# Fitting a helical minibinder to a patch of nitrate reductase

How do you hold on to a surface that is part oil and part water? Our site, on a cyanobacterial nitrate reductase, mixes exposed hydrophobic side chains with small polar ones across a few strands, with an acidic loop to one side. A binder has to cover the greasy parts while offering the polar groups something in return for the water they give up.

Here is the target, which may be a single domain of the enzyme: MSFSLGKQFQKASSEKTKQIKQWIYQALEIDDEISISLSQLQCTEPGCPPIETVINVMTNPVQQYKIHKSIAEIEYTDISLLKQNK

And here is our starting minibinder, 94 residues long: SRLLRRIFTYHIQLLELLKGNPLAKQIFRRGAKDTLNHDREHVIEKGGDPRKLRQIEQARRALDRLLREWTPSMTIDQVVAKLKGYAREVIAQN

Predicted structure:
Amino acid sequence: MSFSLGKQFQKASSEKTKQIKQWIYQALEIDDEISISLSQLQCTEPGCPPIETVINVMTNPVQQYKIHKSIAEIEYTDISLLKQNK
Amino acid sequence: SRLLRRIFTYHIQLLELLKGNPLAKQIFRRGAKDTLNHDREHVIEKGGDPRKLRQIEQARRALDRLLREWTPSMTIDQVVAKLKGYAREVIAQN
């Protein structure tokens, strides 16, 4: 029972990551050959919220974005705001 | 090769963005894994050119070696210099 539940949670997290990347490709109009990576990290700097997701878009030059949310909490509006170059 | 130059250029530029970040190694490791997996999937979708697949594997091994040799005392500039050396070595083989 618990193993089955854990696999469902991991699959949902993996699907969320794929969805966020799709939003990034669409909202930032990025060519599909460009790689995107997401890393959920704890921020250790003073004044930084404790959870952040770092987005690296592997263009030339590389573009880096930070959202102060976990991957699970990211919604499309968070991605659309990246186009405004916050 | 054009593919290898693109791969190493991206990762050198990623390292430059990570200066001063205490989690630079962890971010770089995740980024390298994701980009090479994406590049491999893209090559497979385009017909699976075995030369390109071999080049991606060579780049993966070079990035894995960099990560193994990356110590806490190294600056990002030192890590970049090491990666540039491995990139030249891999490109010379192709």
């Amino acid at each position: 029972m618990s193993f089955s539940l854990g696999k469902q949670f991991q699959k949902a997290s993996s699907e969320k990551t794929k969805q966020i990347k799709q939003w990034i490709y669409q909202a930032l109009e990025i060519d599909d050959e460009i790689s995107i990576s997401l890393s959920q990290l704890q921020c250790t700097e003073p004044g930084c919220p404790p959870i952040e997701t770092v987005i690296n878009v592997m263009t030339n030059p590389v573009q880096q974005y930070k959202i102060h949310k976990s991957i699970a909490e990211i919604e499309y509006t968070d991605i659309s705001l990246l186009k405004q170059n916050k | 090769s054009r593919l290898l130059r693109r791969i190493f250029t991206y990762h050198i530029q990623l390292l430059e963005l990570l200066k001063g970040n205490p989690l630079a190694k962890q971010i770089f490791r995740r980024g390298a894994k994701d980009t090479l997996n994406h590049d491999r999937e893209h090559v497979i979708e385009k017909g699976g050119d075995p030369r390109k697949l071999r080049q991606i594997e060579q780049a993966r091994r070079a990035l894995d070696r960099l990560l193994r040799e990356w110590t806490p005392s190294m600056t990002i500039d030192q890590v970049v210099a090491k990666l540039k050396g491995y990139a030249r070595e891999v490109i010379a083989q192709n």

All structures here are predicted, and every change in binding is computed from them rather than measured.

In the starting model, binder helix 1 lies along the target loop from Met58 to Val62. Helix 2 runs from the target's Leu41, past Ser37 and Ser35, to the acidic pair Asp32 and Glu33. Each variant is made from the best design so far, which we call the template, and mutations always refer to the binder.

## The polar contacts

We begin with Asp34Glu/His38Asp/Asp39Gln, a poorer predicted binder than the template. The calculation cannot place this variant reliably, so we reason from the old contacts. Binder His38 hydrogen-bonds to the backbone of target Asp32 and Glu33 and rests against Ile34 and Ser35. An aspartate there would bring negative charge to an acidic loop. That is a plausible cost, though the other mutations may contribute.

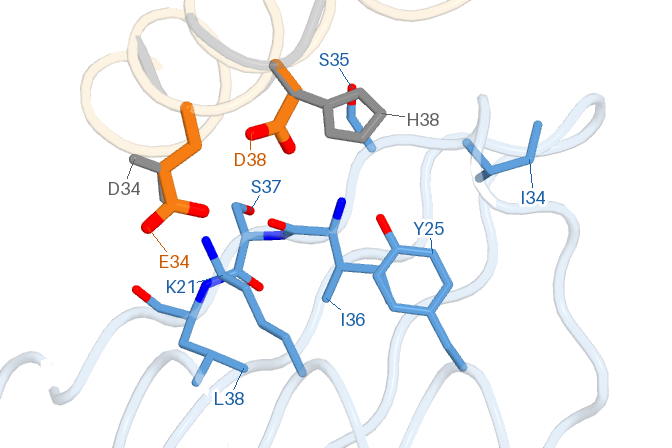
His38Asp and Asp34Glu overlaid on the template's pose, with old side chains gray, new ones orange, and target residues, including Ile34, Ser35 and Ser37, blue. Each close-up shows one of several predicted models, with close polar atoms joined by dashes; the text follows the consensus of the predictions, so the two can differ.

Pro22Lys/His38Thr is also predicted to weaken binding, and its pose is uncertain. In the template, binder Pro22 only grazes target Glu45, while His38 is closely engaged. Threonine adds no negative charge, but it is probably too short to replace the histidine ring's bonds to the target backbone. Losing the proline could also loosen the binder's loop.

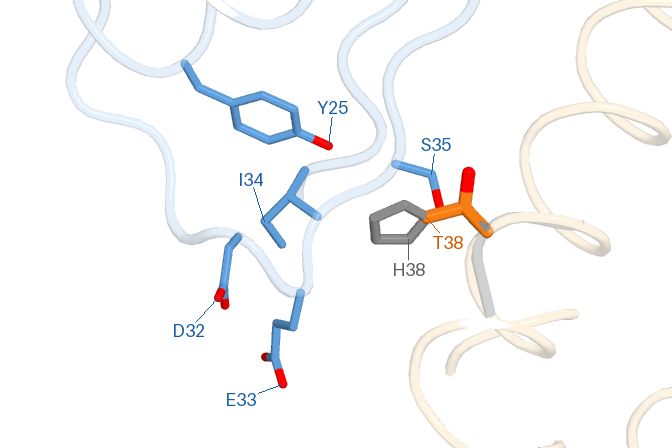
His38Thr, superimposed on the template's pose beside target residues Asp32 to Ser35.

With Asp34Met/Thr35Tyr we get a predicted loss, again without a dependable structure. Binder Asp34 sits against target Ser37, and binder Thr35 lies against target Ser35 and Met58. Both replacements are bulkier, and there may be little room where the helix passes so close to these serines.

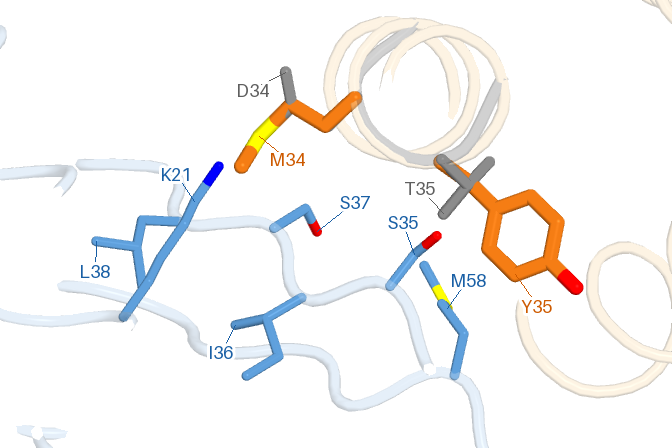
Asp34Met and Thr35Tyr, placed on the template's pose near target Ser35, Ser37 and Met58.

The single mutation Arg30Gln leaves predicted binding about the same. The arginine hydrogen-bonds to the backbone of target Leu38, whereas the glutamine merely brushes Ser37, Leu38 and Ser39. So a hydrogen bond in a model need not be worth much, perhaps because water serves about as well. We keep the template as it is.

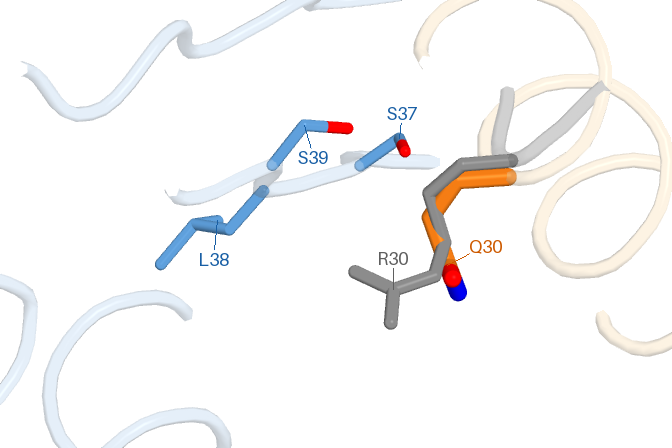
Arg30Gln beside target Ser37, Leu38 and Ser39.

Gln13Ile/Ile27Glu is disfavored by the calculation, which settles on no clear pose. Binder Gln13 hydrogen-bonds to target Asn60 and the backbone of Val62, something an isoleucine side chain cannot do. Binder Ile27 leans on target Leu41, an unwelcoming neighbor for a carboxylate. Either mismatch could account for the result.

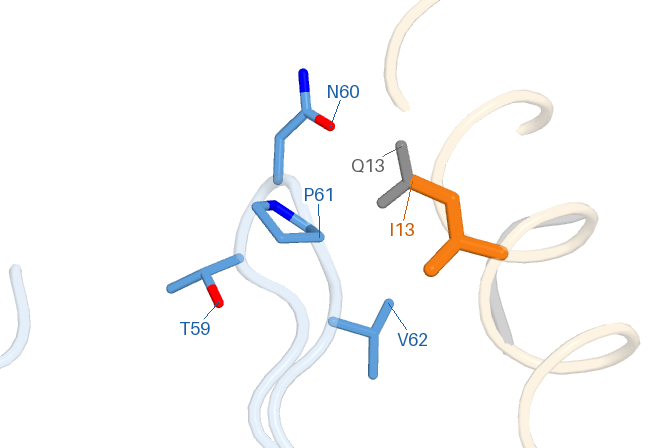
Gln13Ile, overlaid on the template's pose along target residues Thr59 to Val62.

## The flanks, at the target's acidic loop and Leu41

Next, Gly31Lys/His38Ser/His42Val gives a predicted loss. We have no trustworthy new pose to inspect. The variant removes both histidines facing the acidic loop and puts a long lysine where the glycine lies near target Ser37 and Met58. His38 has now been replaced in several losing variants, though never alone.

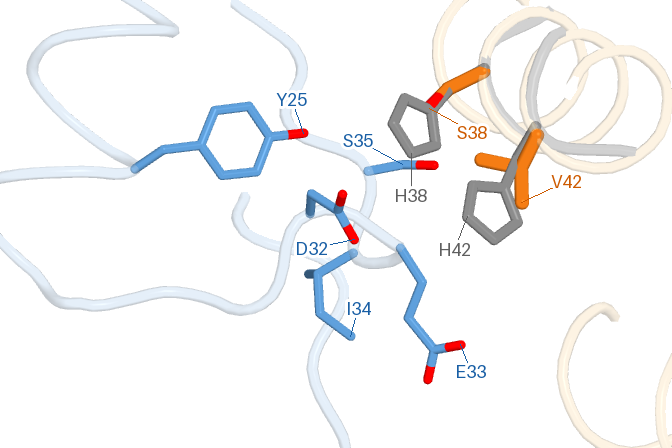
His38Ser and His42Val, set on the template's pose next to target Asp32, Glu33, Ile34 and Ser35.

Leu23Ser/His42Lys is a far better predicted binder. Where binder His42 simply rested on target Glu33, the lysine touches both acidic residues and forms a salt bridge with Asp32. Binder Lys46 also gains a salt bridge, to Glu33. At the other flank, Ser23 keeps the leucine's contact with target Leu41. Charge pairing is the likeliest explanation, although neither mutation is tested alone. Both go into the new template.

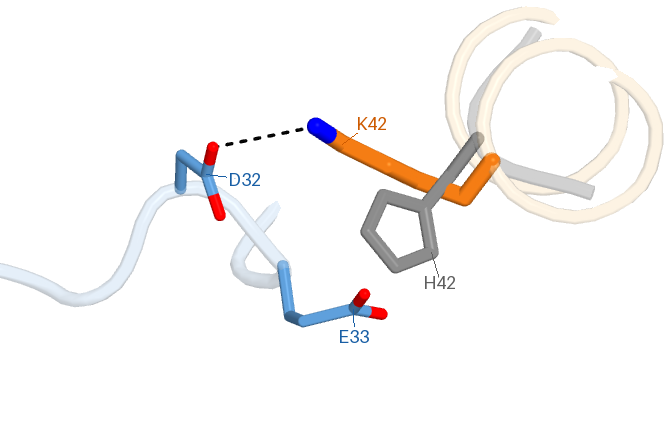
His42Lys with target Asp32 and Glu33.

On that template, Gln26Gly brings a large predicted loss. The glutamine only skims target Gln40 and Leu41, so its own contacts hardly explain the size. But binder Ile27 also loses its contact with target Val54, and Lys42 its contact with target Glu33. Glycine makes helices more flexible, so the mutation may unsettle helix 2 as a whole.

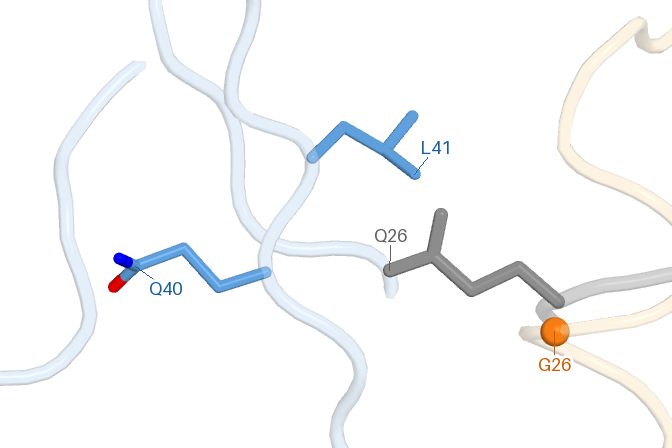
Gln26Gly near target Gln40 and Leu41.

## The face of the strands

The calculation disfavors Tyr10Val/Ile27Asn/Asp34Gln. Yet new hydrogen bonds appear: binder Asn27 reaches target Asn56, and binder Gln34 reaches target Lys21 and the Leu38 backbone. Val10 settles against target Met58. Meanwhile, position 27 leaves target Leu41, and position 34 loses its hydrogen bond to target Ser37. Apparently the added contacts do not repay what is given up.

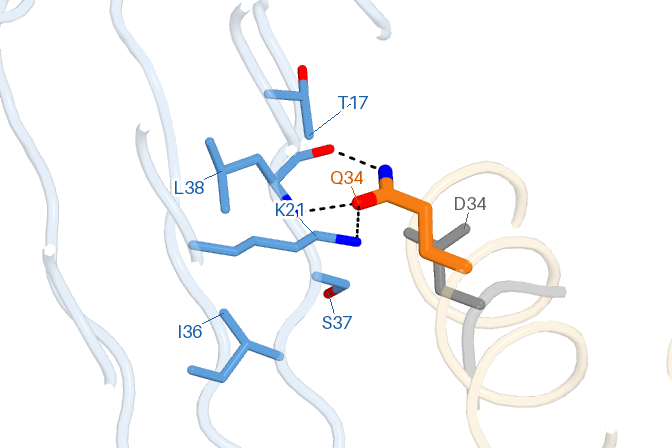
Asp34Gln among target Lys21, Ser37 and Leu38.

Leu18Ala/Ile27Val is a poorer predicted binder. Both side chains shrink, and the binder shifts on the target. Val27 still meets target Leu41 but no longer reaches Val54, and Ala18 loses the leucine's faint contact with target Gln64. A less completely filled interface is a reasonable reading.

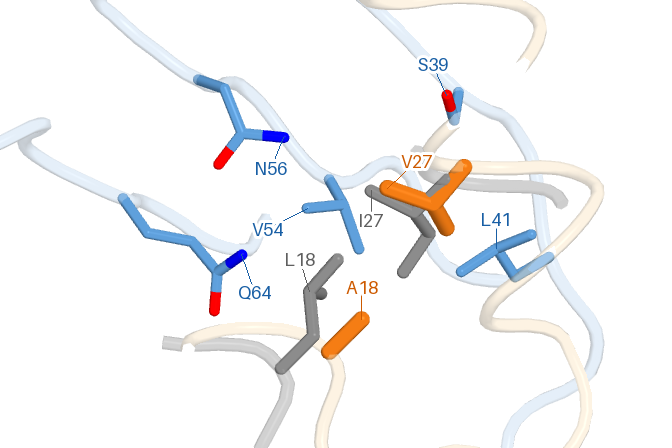
Ile27Val and Leu18Ala with target Leu41, Val54 and Gln64.

Asn21Leu/Ile27Met/Lys46Phe is predicted to weaken binding greatly, and no reliable arrangement emerges. Phenylalanine cannot keep the salt bridge from binder Lys46 to target Glu33. Methionine changes the shape presented to target Leu41 and Val54, and Leu21 replaces a polar loop residue near target Lys66. We cannot divide the cost among them.

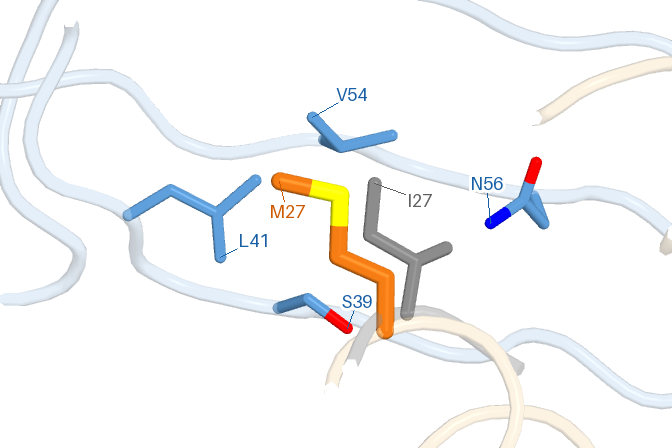
Ile27Met, superimposed on the template's pose by target Leu41, Val54 and Asn56.

Leu14Val/Ile27Leu comes out as a predicted loss. Leu27 touches the same target pair as the isoleucine, Leu41 and Val54. Binder position 14 trades target Asn56 for Met58 and Val62, and binder Asp34 loses its hydrogen bond to target Ser37. Even swaps among hydrophobic residues may alter how the helices sit.

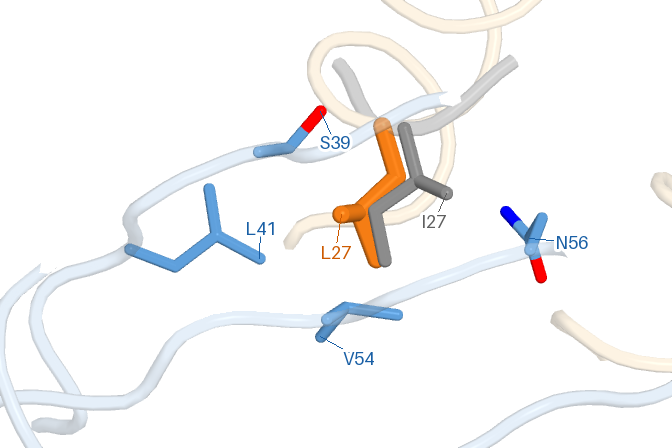
Ile27Leu facing target Ser39, Leu41, Val54 and Asn56.

Gly31Thr is predicted to strengthen binding greatly. The glycine scarcely reached target Ser37 and Met58; threonine lies against both and hydrogen-bonds to Asn56. Binder Tyr10 also gains contact with target Asn60. Here a single mutation earns the credit. Threonine seems to fill a gap with suitably mixed chemistry, offering a methyl group for packing and a hydroxyl for bonding. This becomes the template.

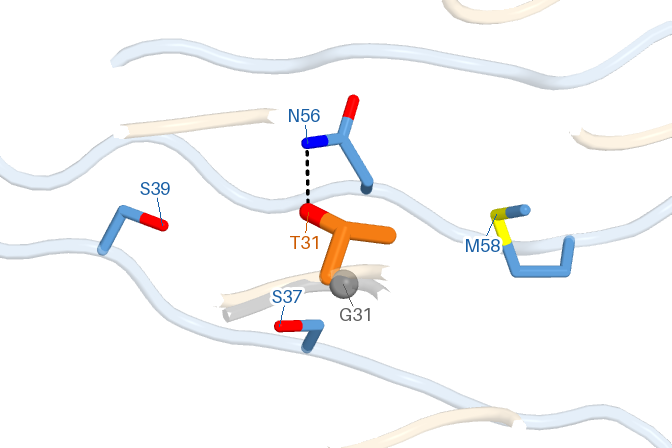
Gly31Thr among target Ser37, Ser39, Asn56 and Met58.

Arg6Lys/Leu14Pro/Ile27Thr is a far poorer predicted binder. Position 6 remains at the fringe of target Glu33, while Thr27 contacts target Ser39 and Leu41 but gives up Val54. Proline probably distorts helix 1, which would fit with binder Leu17 coming away from target Val62. Binder Thr35 also loses its hydrogen bond to target Ser35.

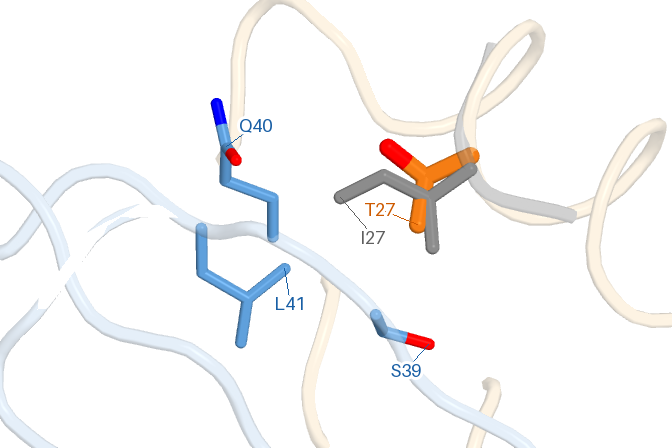
Ile27Thr near target Ser39, Gln40 and Leu41, with the template laid onto the variant's pose.

What about Ile27Thr alone? It is strongly disfavored by the calculation, even without the proline. Close packing against target Leu41 and Val54 fades to glancing contact. Threonine branches as isoleucine does, but it is smaller and polar, so this patch appears to need a well-fitted hydrocarbon. Notice that the side chain favored at position 31 is costly just one helical turn away.

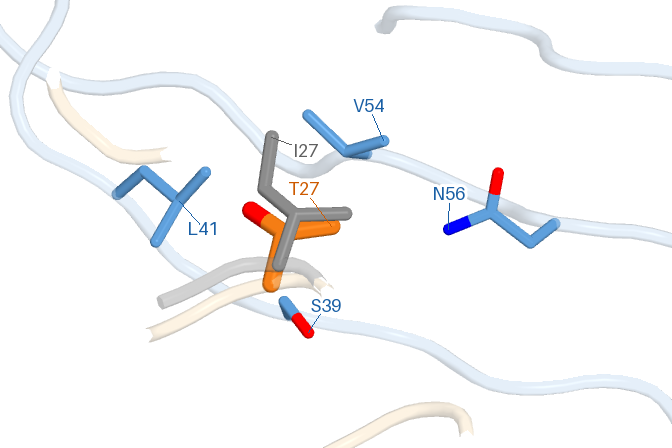
Ile27Thr with target Ser39, Leu41, Val54 and Asn56.

## The target's loops at Val62 and Glu33

For Leu17Met/Leu18Ile, the result is a large predicted loss. Met17 keeps the leucine's contact with target Val62 and extends to Gln63 and Gln64, while position 18 still only brushes Gln64. The contacts do not explain this outcome.

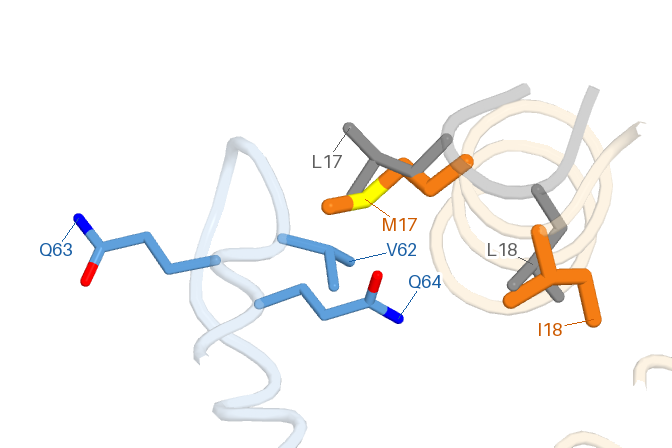
Leu17Met and Leu18Ile alongside target Val62, Gln63 and Gln64.

Tyr10Gln/Asp39Phe/Lys46Arg gives a predicted gain. Binder Gln10 covers less of the target loop than the tyrosine did, but keeps Met58 and Val62 and adds a hydrogen bond to the Met58 backbone. Arg46 preserves the salt bridge to target Glu33 and now lies against it, as binder Lys42 lets go of that residue. Phe39 hardly reaches Glu33, and binder His38 gains a hydrogen bond to the backbone of target Ile34. Better polar pairing at both loops may be responsible, and all three mutations enter the template together.

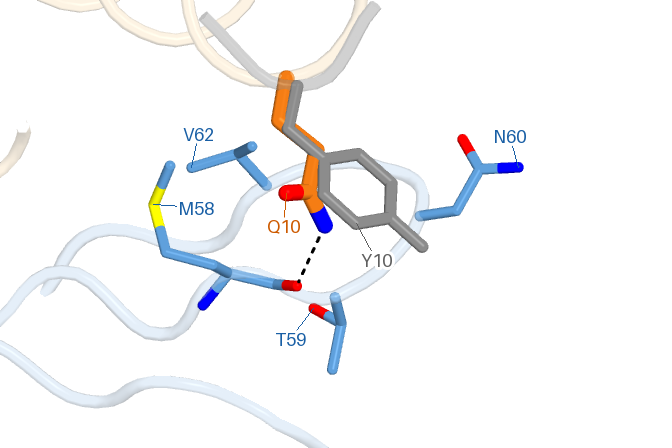
Tyr10Gln beside target Met58, Thr59, Asn60 and Val62.

Leu17Phe/Thr35Ile/Arg46Met is predicted to weaken binding sharply. Phe17 retains contact with target Val62 and Gln64, but Ile35 cannot make threonine's hydrogen bond to target Ser35, and Met46 abandons target Glu33. The binder shifts, and its Gln10 and Gln13 lose their hydrogen bonds to target Met58 and Asn60, respectively. Binder Arg6 and Gln10 now engage Glu33, evidently without making up the difference.

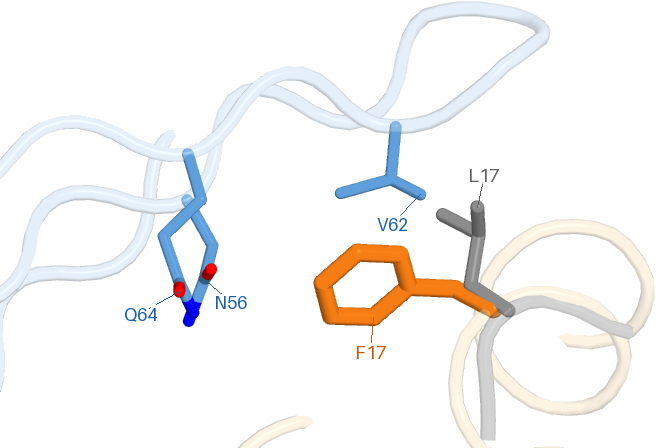
Leu17Phe near target Asn56, Val62 and Gln64, with the template laid onto the variant's pose.

## The whole interface

The best design carries Tyr10Gln/Leu23Ser/Gly31Thr/Asp39Phe/His42Lys/Lys46Arg. It is a far better predicted binder than the start, and its interface is modelled with confidence.

Its sequence is: SRLLRRIFTQHIQLLELLKGNPSAKQIFRRTAKDTLNHFREKVIERGGDPRKLRQIEQARRALDRLLREWTPSMTIDQVVAKLKGYAREVIAQN

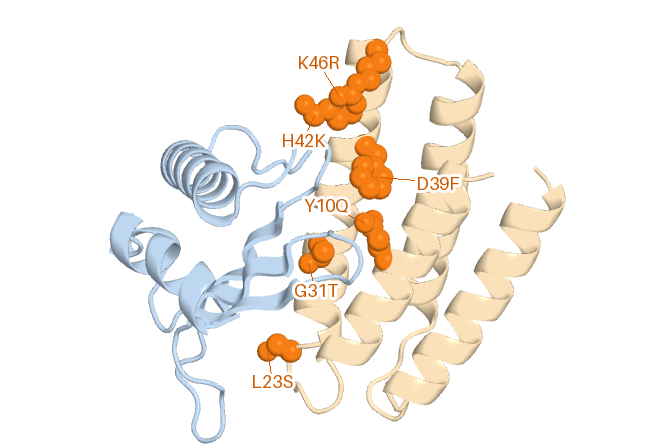
The final complex, with the target pale blue, the binder pale orange, and side chains that differ from the start as orange spheres.

So what does this target want? Over the strands, the predictions favor Ile27 against target Leu41 and Val54, and Thr31 between target Ser37, Asn56 and Met58. These are our firmest lessons about contacts, because single mutations support them. Nearby, the compact binder residues Asp34 and Thr35 supply hydrogen bonds to the target's serines.

At the loops, the evidence comes from combined mutations. The calculation favors positive side chains at binder positions 42 and 46, opposite target Asp32 and Glu33, with His38 bonding to that loop's backbone. Along the target's other loop, it favors glutamines at binder positions 10 and 13 for hydrogen bonding, with Leu17 against target Val62.

The predictions argue against glycine at position 26, a smaller or polar residue at 27, and probably proline within helix 1 or hydrophobic replacements at 35 and 46. Above all, they favor side chains that match their small patch of the target in both size and polarity.